# Side-chain changes in a minibinder against an ArsR-type domain

An arginine on a target loop marked one edge of the site, beside a histidine-bearing strand and a helical surface of nonpolar and basic side chains. The target was an HTH arsR-type domain-containing protein from Streptosporangiales, and the binder was an 88-residue helical miniprotein.

Target sequence: MVEDRRDADIGFHADVVFRPDAAARMDAVFHALASDPRRRMLHRLAAGALTVSELAEPLDMSLAAASKHVKVLERAGLLHRTVDGRRHVCRLEAGPLAAADEWLRLYEPLWEARLEEPTPIGERT

Starting binder: SLSPKEQKKLKKDLDKLFNELFSALDNVDENIPKEKKKEKKDLLAELKDLKKEFDQIKKNGEPVSKKFTSDVKDLAIEIFFWLDDLDD

Co-folded model of the target and the binder:
């Protein structure tokens, strides 16, 4: 059974999501996600750990650029990097994605209601 | 296994990467903490060791192995992260 999360859920989550101490962390997450190469890196990390050079190779980017992207992901808490000798092994940290998802879901009732608007009679394919 | 043409390109790309890394470390401001100066010296020593090995590979006309390429790229990443941490 799916609960109706519209008005009550918006009010509750707004109190938590818009706290000042969470703003910087949320900014970092959305900043990190606002880049196609970084989203592709996260997608690949969902399937398992990769070195930074392995992340860079299929994206046809310099190692300097790749290290900067990895740093942005790490700063946002979306990536955990361990050093084994000279190897920088990256793993996905999905926890901060939950916060971004929670923020987006605040507005789900609003755009779900729009999707349920009646289709005009006579509209054809 | 890479073709001879692909090996030539790989060697050229590694030459460029070594030059980039040496230049980047040389451009570091001397007004950094003593601990960072030691770290820079250690990174430079590792880079010089790999460069020496690379020069020998080229002198011998040998193909560059996947392992050697990975070792160079891993050190490059460590250097780029180290440089980025200095700017903090």
């Amino acid at each position: 059974m799916v609960e109706d999360r519209r008005d009550a859920d918006i009010g509750f989550h707004a109190d938590v999501v818009f706290r000042p101490d969470a703003a910087a962390r949320m900014d970092a997450v959305f900043h990190a996600l606002a880049s196609d190469p970084r989203r592709r890196m996260l997608h690949r990390l969902a399937a398992g750990a990769l070195t930074v050079s392995e992340l860079a190779e299929p994206l046809d980017m310099s190692l300097a650029a790749a290290s900067k992207h990895v740093k942005v992901l790490e700063r946002a808490g979306l990536l955990h990097r361990t050093v084994d000798g000279r190897r920088h092994v990256c793993r996905l940290e999905a926890g901060p994605l939950a916060a971004a998802d929670e923020w987006l879901r605040l507005y789900e009732p609003l755009w779900e209601a729009r999707l349920e608007e009646p289709t005009p009679i006579g509209e054809r394919t | 296994s890479l073709s001879p043409k692909e090996q030539k390109k790989l060697k050229k790309d590694l030459d460029k990467l070594f030059n980039e890394l040496f230049s980047a470390l040389d451009n570091v401001d001397e007004n950094i903490p003593k601990e960072k100066k030691k770290e820079k010296k250690d990174l430079l020593a590792e880079l010089k060791d790999l460069k020496k090995e690379f020069d020998q590979i080229k002198k011998n006309g040998e193909p560059v192995s996947k392992k050697f390429t990975s070792d160079v790229k891993d050190l490059a990443i460590e250097i780029f992260f180290w440089l980025d941490d200095l700017d903090d």

All structures and binding effects were computed and would need experiments to confirm them. Each trial altered the best design so far, called the template.

## Leu50→Glu/Asp74→Gln

Binder Leu50, in helix 2, grazed target Arg86, while Asp74, in helix 3, lay against target Arg86 and Arg87. Relative to the template, predicted binding deteriorated. Glu50 formed a salt bridge with Arg86 and Gln74 kept the packing. Losing the acid at 74 may have outweighed the new bridge, but the changes were not separated.

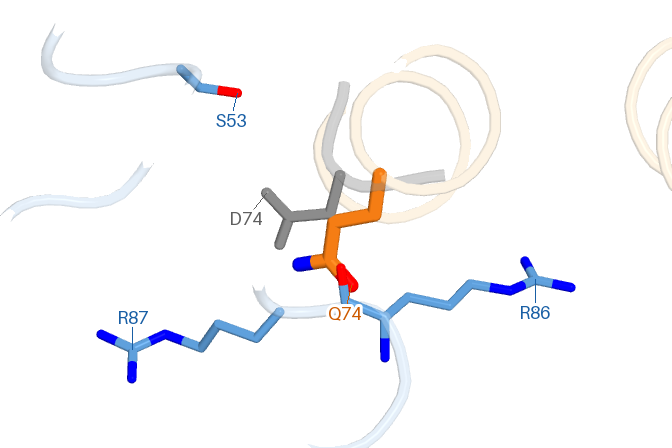
Asp74→Gln near target Ser53, Arg86 and Arg87, with the old side chain gray, the new one orange and target residues blue. Throughout, dashed lines are the polar contacts of just the one model drawn; the discussion ignores those that don't recur across predictions.

## Leu17→Phe/Glu78→Pro

Leu17, in binder helix 1, brushed target Leu63; Glu78, in helix 3, brushed target Arg86 and His88. The pair seemed to hurt modelled binding severely, and no reliable complex emerged. Proline lacks the amide hydrogen a helix needs and may have distorted helix 3, although the bulkier Phe17 could also have contributed.

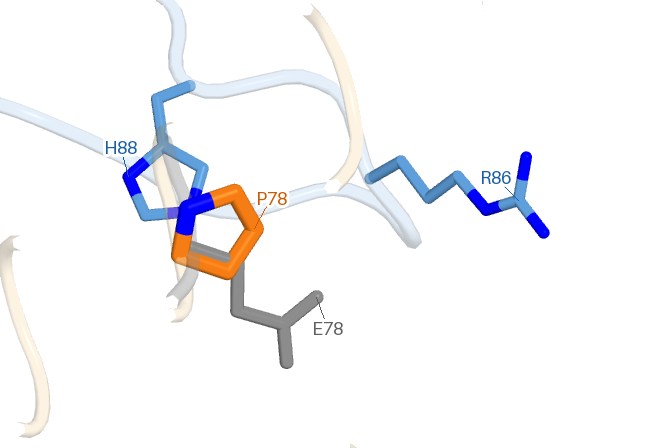
Glu78→Pro near target Arg86 and His88.

## Ile77→Val

Ile77, in binder helix 3, rested on target Val52, Leu63 and His88. The variant was predicted to bind better and became the template. Valine retained the same partners, so the contacts did not explain the gain; a side chain shorter by one carbon may have fitted this largely nonpolar patch more comfortably.

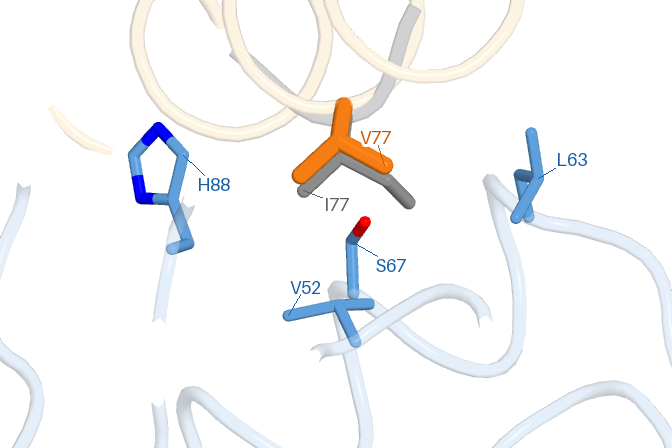
Ile77→Val among target Val52, Leu63, Ser67 and His88.

## Asp84→Trp

Late in helix 3, binder Asp84 touched target Lys71 and formed a salt bridge with target Arg75. After the change, the binder was expected to bind less readily. Tryptophan lay against target Ala64, Ser67 and Lys68, and binder Asp88 paired with Lys71. Neither apparently compensated for removing an acid from this basic surface.

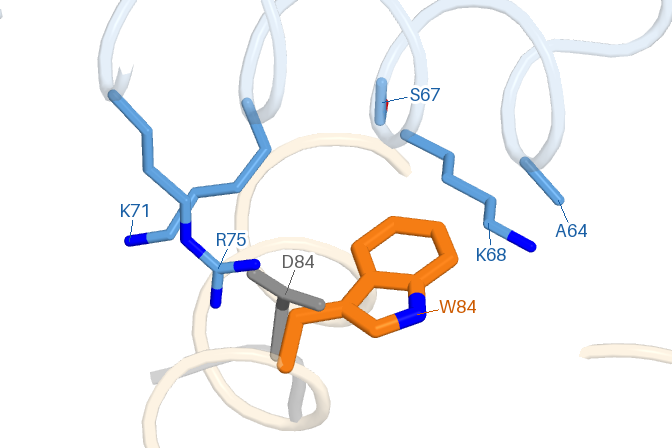
Asp84→Trp beside target Ala64, Ser67, Lys68, Lys71 and Arg75.

## Glu78→Ser

Binder Glu78 made only glancing contact with target Arg86 and His88. The modelled interaction gained strength, and Ser78 was carried forward. Serine hydrogen-bonded to His88, and binder Asp74 gained a hydrogen bond to target Ser53, although binder Leu75 slipped off Arg86. A small hydroxyl side chain probably allowed a better polar fit.

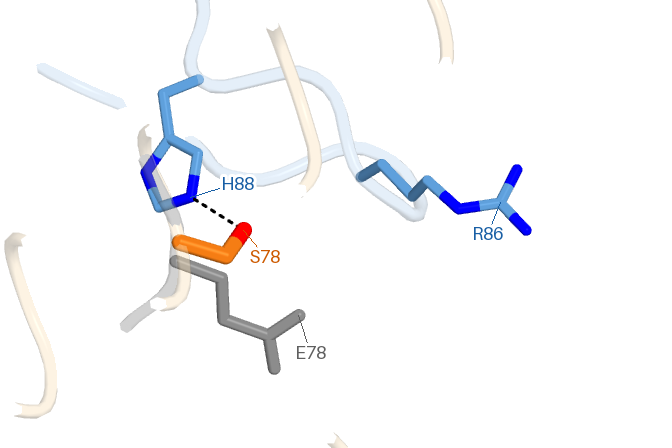
Glu78→Ser near target Arg86 and His88.

## Glu46→Val

Glu46, in binder helix 2, formed a salt bridge with target Arg86. With valine there, the binder was predicted to bind much as before, and the template stood. Val46 scarcely reached the arginine, suggesting that the bridge added little, as is common for ion pairs exposed to water.

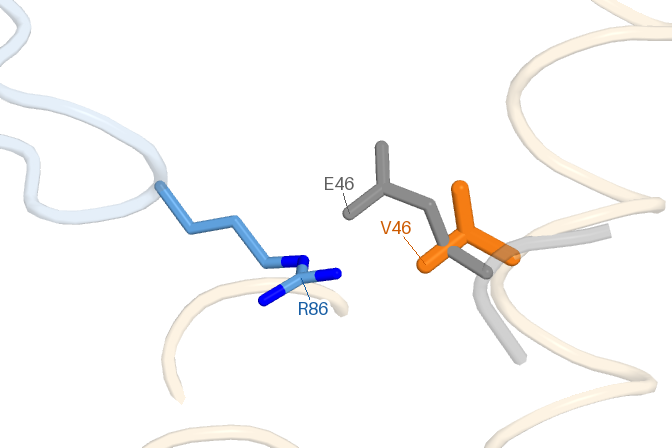
Glu46→Val beside target Arg86.

## Asp71→Asn

Binder Asp71, in helix 3, lay at the fringe of target Arg86. Predicted binding persisted essentially unchanged, and aspartate was kept. Asparagine, similar in shape but neutral, made the same faint contact, so the negative charge appeared dispensable here.

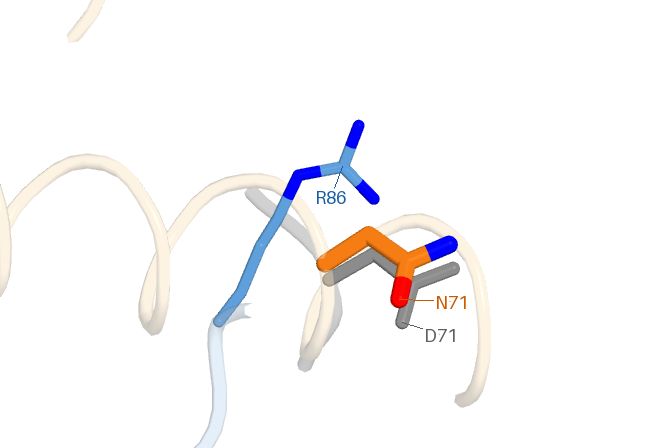
Asp71→Asn near target Arg86.

## Asp88→Asn

The binder's terminal residue, Asp88, had no persistent contact with the target. The change seemed to do nothing to computed binding and was not retained. Asn88 likewise found no steady partner, consistent with a loose chain end outside the interface.

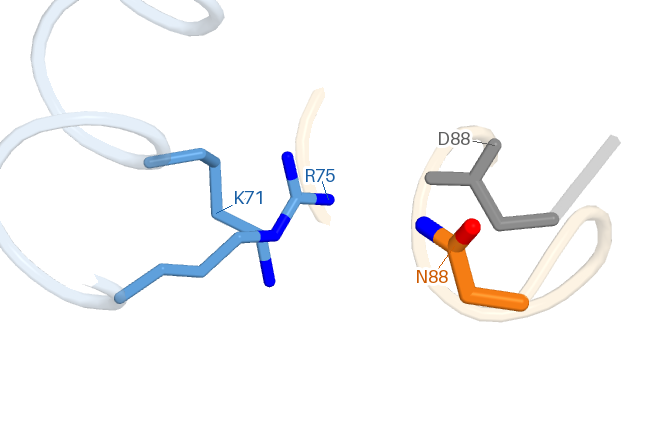
Binder Asp88→Asn with target Lys71 and Arg75.

## Glu46→Pro/Leu50→Ile

In binder helix 2, Glu46 was paired with target Arg86, which Leu50 grazed. The variant was predicted to bind about the same, leaving the template in place. Pro46 only brushed the arginine, Ile50 lost touch with the target, and binder Leu75 returned to Arg86. Helix 2 again appeared to contribute little directly.

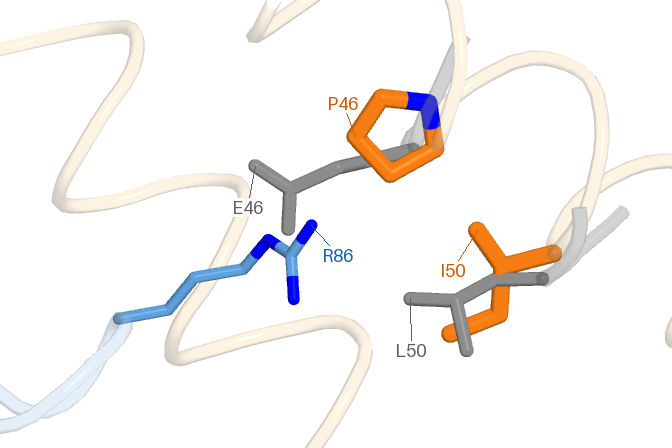
Glu46→Pro/Leu50→Ile near target Arg86.

## Phe80→Tyr

Phe80, in binder helix 3, covered target Leu63 and Ala64. The changed binder was expected to bind as readily as before, and phenylalanine stayed. Tyrosine covered the same residues, suggesting that the ring did the work and the added hydroxyl was merely tolerated.

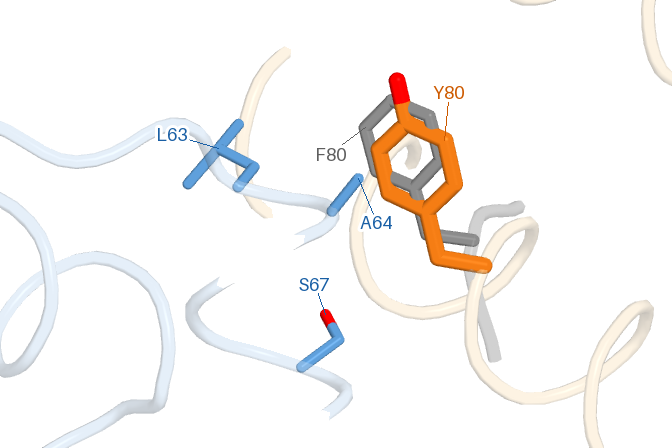
Phe80→Tyr against target Leu63, Ala64 and Ser67.

## Asp74→Tyr

Binder Asp74 hydrogen-bonded to target Ser53 and lay against target Arg86 and Arg87. The modelled interaction lost strength against the template. Tyrosine still touched the arginines but lacked the Ser53 bond. Binder Leu75 met Arg86 and Ser78 bonded to that arginine's backbone, apparently without making up for the missing carboxylate.

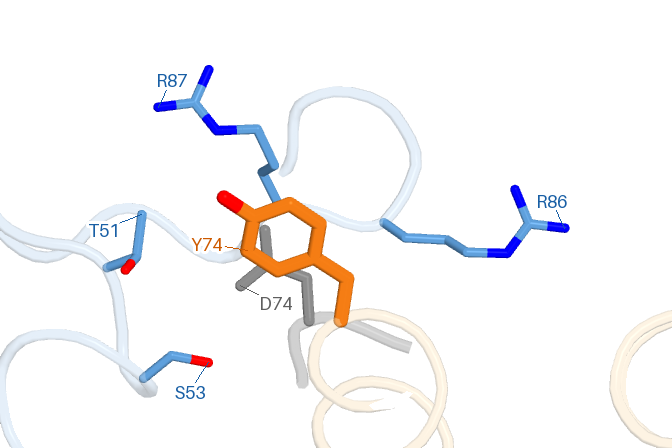
Asp74→Tyr among target Thr51, Ser53, Arg86 and Arg87.

## Asp74→Glu/Phe81→Trp

Binder Asp74 engaged target Ser53, Arg86 and Arg87, while Phe81, in helix 3, spanned target Val52, Ser67, Val70, Lys71, Arg81 and His88. With both changes, the binder was predicted to bind about as avidly as the template, which was kept.

Glu74 preserved the acid and added hydrogen bonds to target Thr51 and the backbones of Val52, Ser53 and His88. Trp81 kept its packing and bonded to the target Ser67 backbone. The richer network brought no evident gain, though opposing effects could have cancelled.

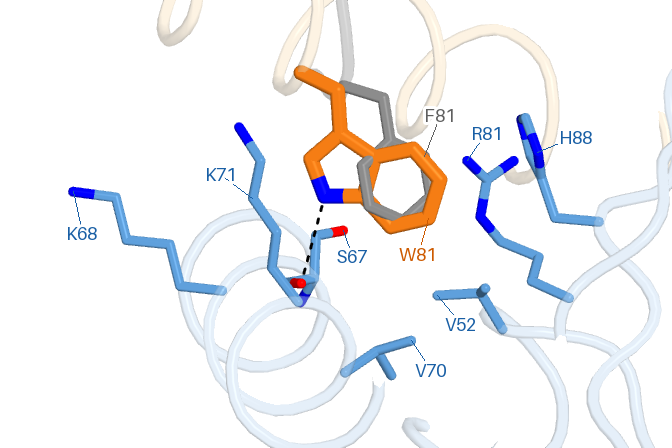
Phe81→Trp among target Val52, Ser67, Lys68, Val70, Lys71, Arg81 and His88.

## Asp85→Gln

Binder Asp85, near the end of helix 3, formed a salt bridge with target Lys71. Computed binding remained level with the template, and the change was set aside. Glutamine hardly touched the lysine; the neighboring binder Asp84 may have supplied enough negative charge.

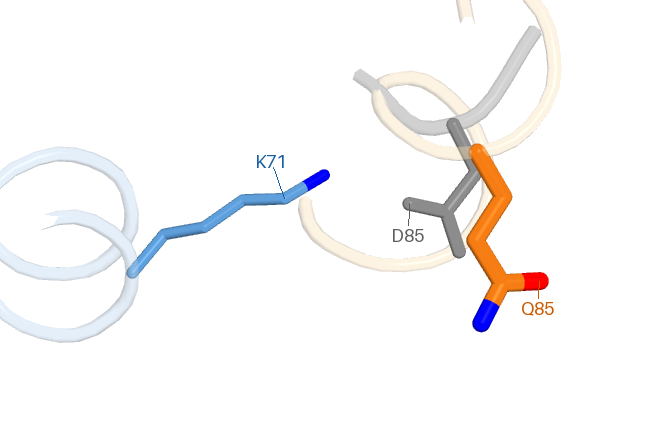
Asp85→Gln beside target Lys71.

## Lys73→Gly

Lys73, in binder helix 3, leaned on target Leu63. The change seemed to hurt predicted binding. Glycine only skimmed target Ser53 and Leu63. Lysine's hydrocarbon stem had probably helped cover the leucine, and glycine may also have loosened the helix.

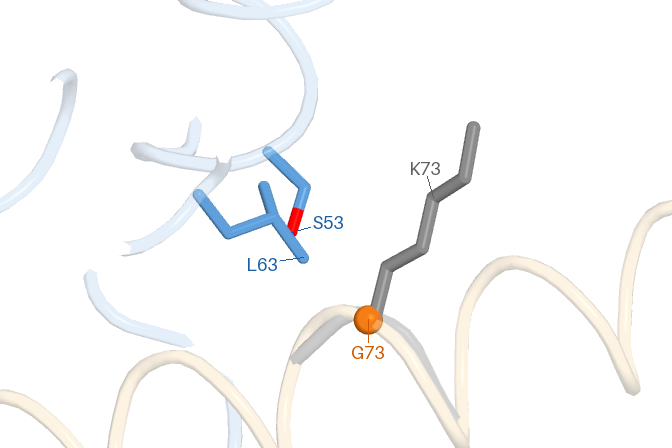
Lys73→Gly near target Ser53 and Leu63.

## Ser78→Asp

Binder Ser78 was hydrogen-bonded to target His88. The aspartate variant was predicted to bind worse. It kept that bond and also touched target Arg86, so lost contacts were not the explanation. As serine had also outperformed glutamate, a carboxylate may have been costly to strip of water here.

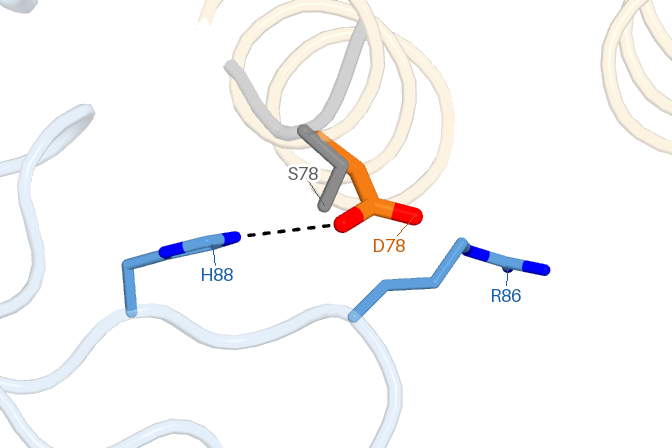
Ser78→Asp near target Arg86 and His88.

## Val77→Ser

Binder Val77 nestled against target Val52, Leu63 and His88. With serine, the binder was expected to bind far less readily. Ser77 made only faint contacts and binder Asp74 lost its bond to target Ser53, although binder Lys73 now touched that serine. A small polar group probably left the nonpolar patch underfilled.

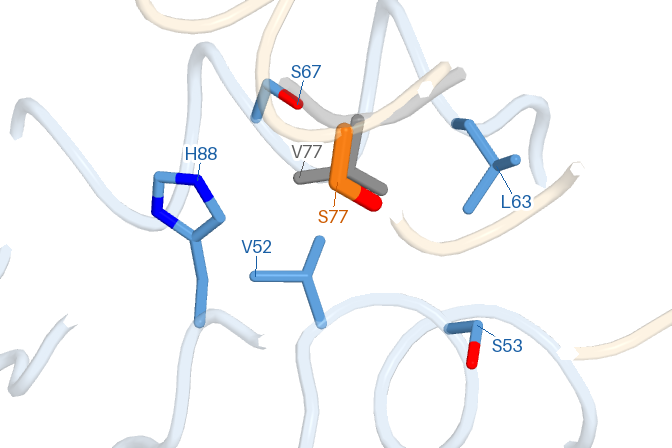
Val77→Ser among target Val52, Ser53, Leu63, Ser67 and His88.

## Ala76→Met/Val77→Tyr

In binder helix 3, Ala76 grazed target Leu63, and Val77 sat against target Val52, Leu63 and His88. The modelled interaction lost much of its strength, and the binder could not be placed with confidence. Tyrosine plausibly overfilled a space that favored valine over isoleucine, but methionine's share remained unknown.

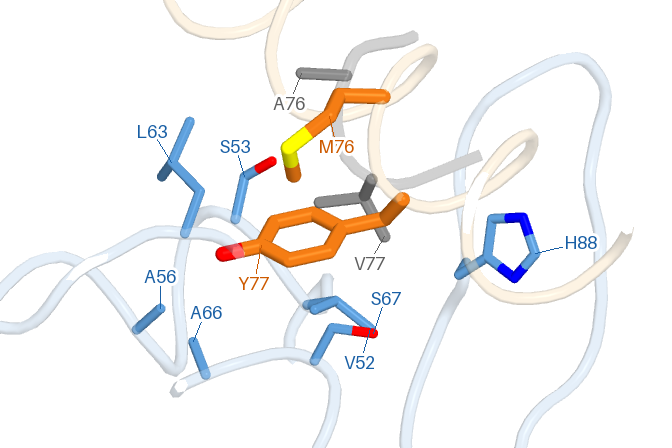
Ala76→Met/Val77→Tyr with target Val52, Ser53, Ala56, Leu63, Ala66, Ser67 and His88.

## Phe80→Val

The ring of binder Phe80 lay across target Leu63 and Ala64. With valine, predictions indicated less avid binding. Val80 reached only Ala64, while binder Ser78 gained a bond to the target Arg86 backbone. Given that tyrosine was tolerated, this position appeared to need a side chain large enough to cover Leu63.

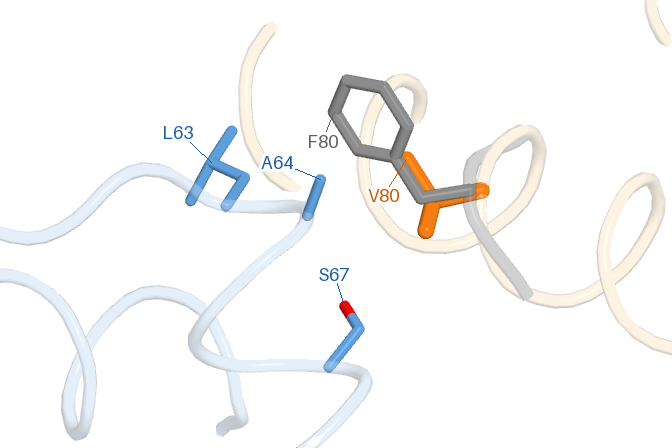
Phe80→Val near target Leu63, Ala64 and Ser67.

## Asp71→Lys/Phe81→Ile

Binder Asp71 skirted target Arg86, and binder Phe81 contacted target Val52, Ser67, Val70, Lys71, Arg81 and His88. Relative to the template, predicted binding improved, and both changes were kept.

The new Lys71 had no steady partner, and Ile81 touched only target Arg81 and His88. Elsewhere, binder Leu75 met target Arg86, Val77 reached target Ser53, and Ser78 bonded to the Arg86 backbone. The smaller residue at 81 may have let helix 3 settle differently, but neither change was tested alone.

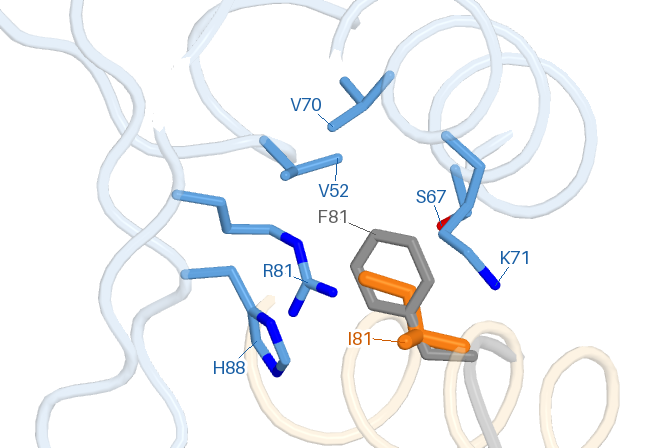
Phe81→Ile among target Val52, Ser67, Val70, Lys71, Arg81 and His88.

## The resulting design and the target's preferences

The best design carried Asp71→Lys/Ile77→Val/Glu78→Ser/Phe81→Ile. It was predicted to bind far better than the starting binder, through a confidently modelled interface.

Final binder: SLSPKEQKKLKKDLDKLFNELFSALDNVDENIPKEKKKEKKDLLAELKDLKKEFDQIKKNGEPVSKKFTSKVKDLAVSIFIWLDDLDD

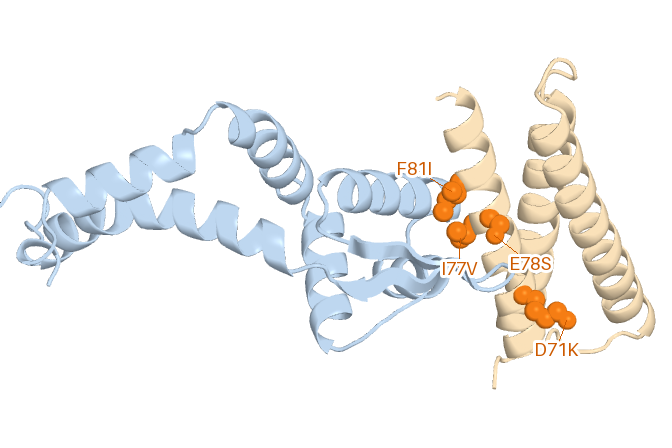
The final complex, with the target pale blue, the binder pale orange and side chains that differ from the start as orange spheres.

The predictions favored an interface carried by binder helix 3. At its center, position 77 preferred a compact hydrophobic side chain against target Val52, Leu63 and His88. Target Leu63 was best covered by an aromatic ring at binder 80 and a residue such as lysine at 73. Binder position 81 accommodated either aromatics or isoleucine, the latter favored in combination with lysine at 71.

Around this core, the models favored serine at binder 78 for target His88 and the Arg86 backbone, an acid at 74 for target Ser53 and the loop arginines, and aspartate at 84, which finally paired with target Lys68 and Lys71. The salt bridges from binder Glu46 and Asp85 were individually dispensable.

The predictions argued against serine at binder 77, acids at 78, small residues at 73 or 80, and aromatics replacing the acids at 74 or 84. Tyrosine at 77 and proline at 78 were also suspect, although each was tried only alongside another change. Throughout, fit and side-chain chemistry were better guides to predicted binding than added contacts.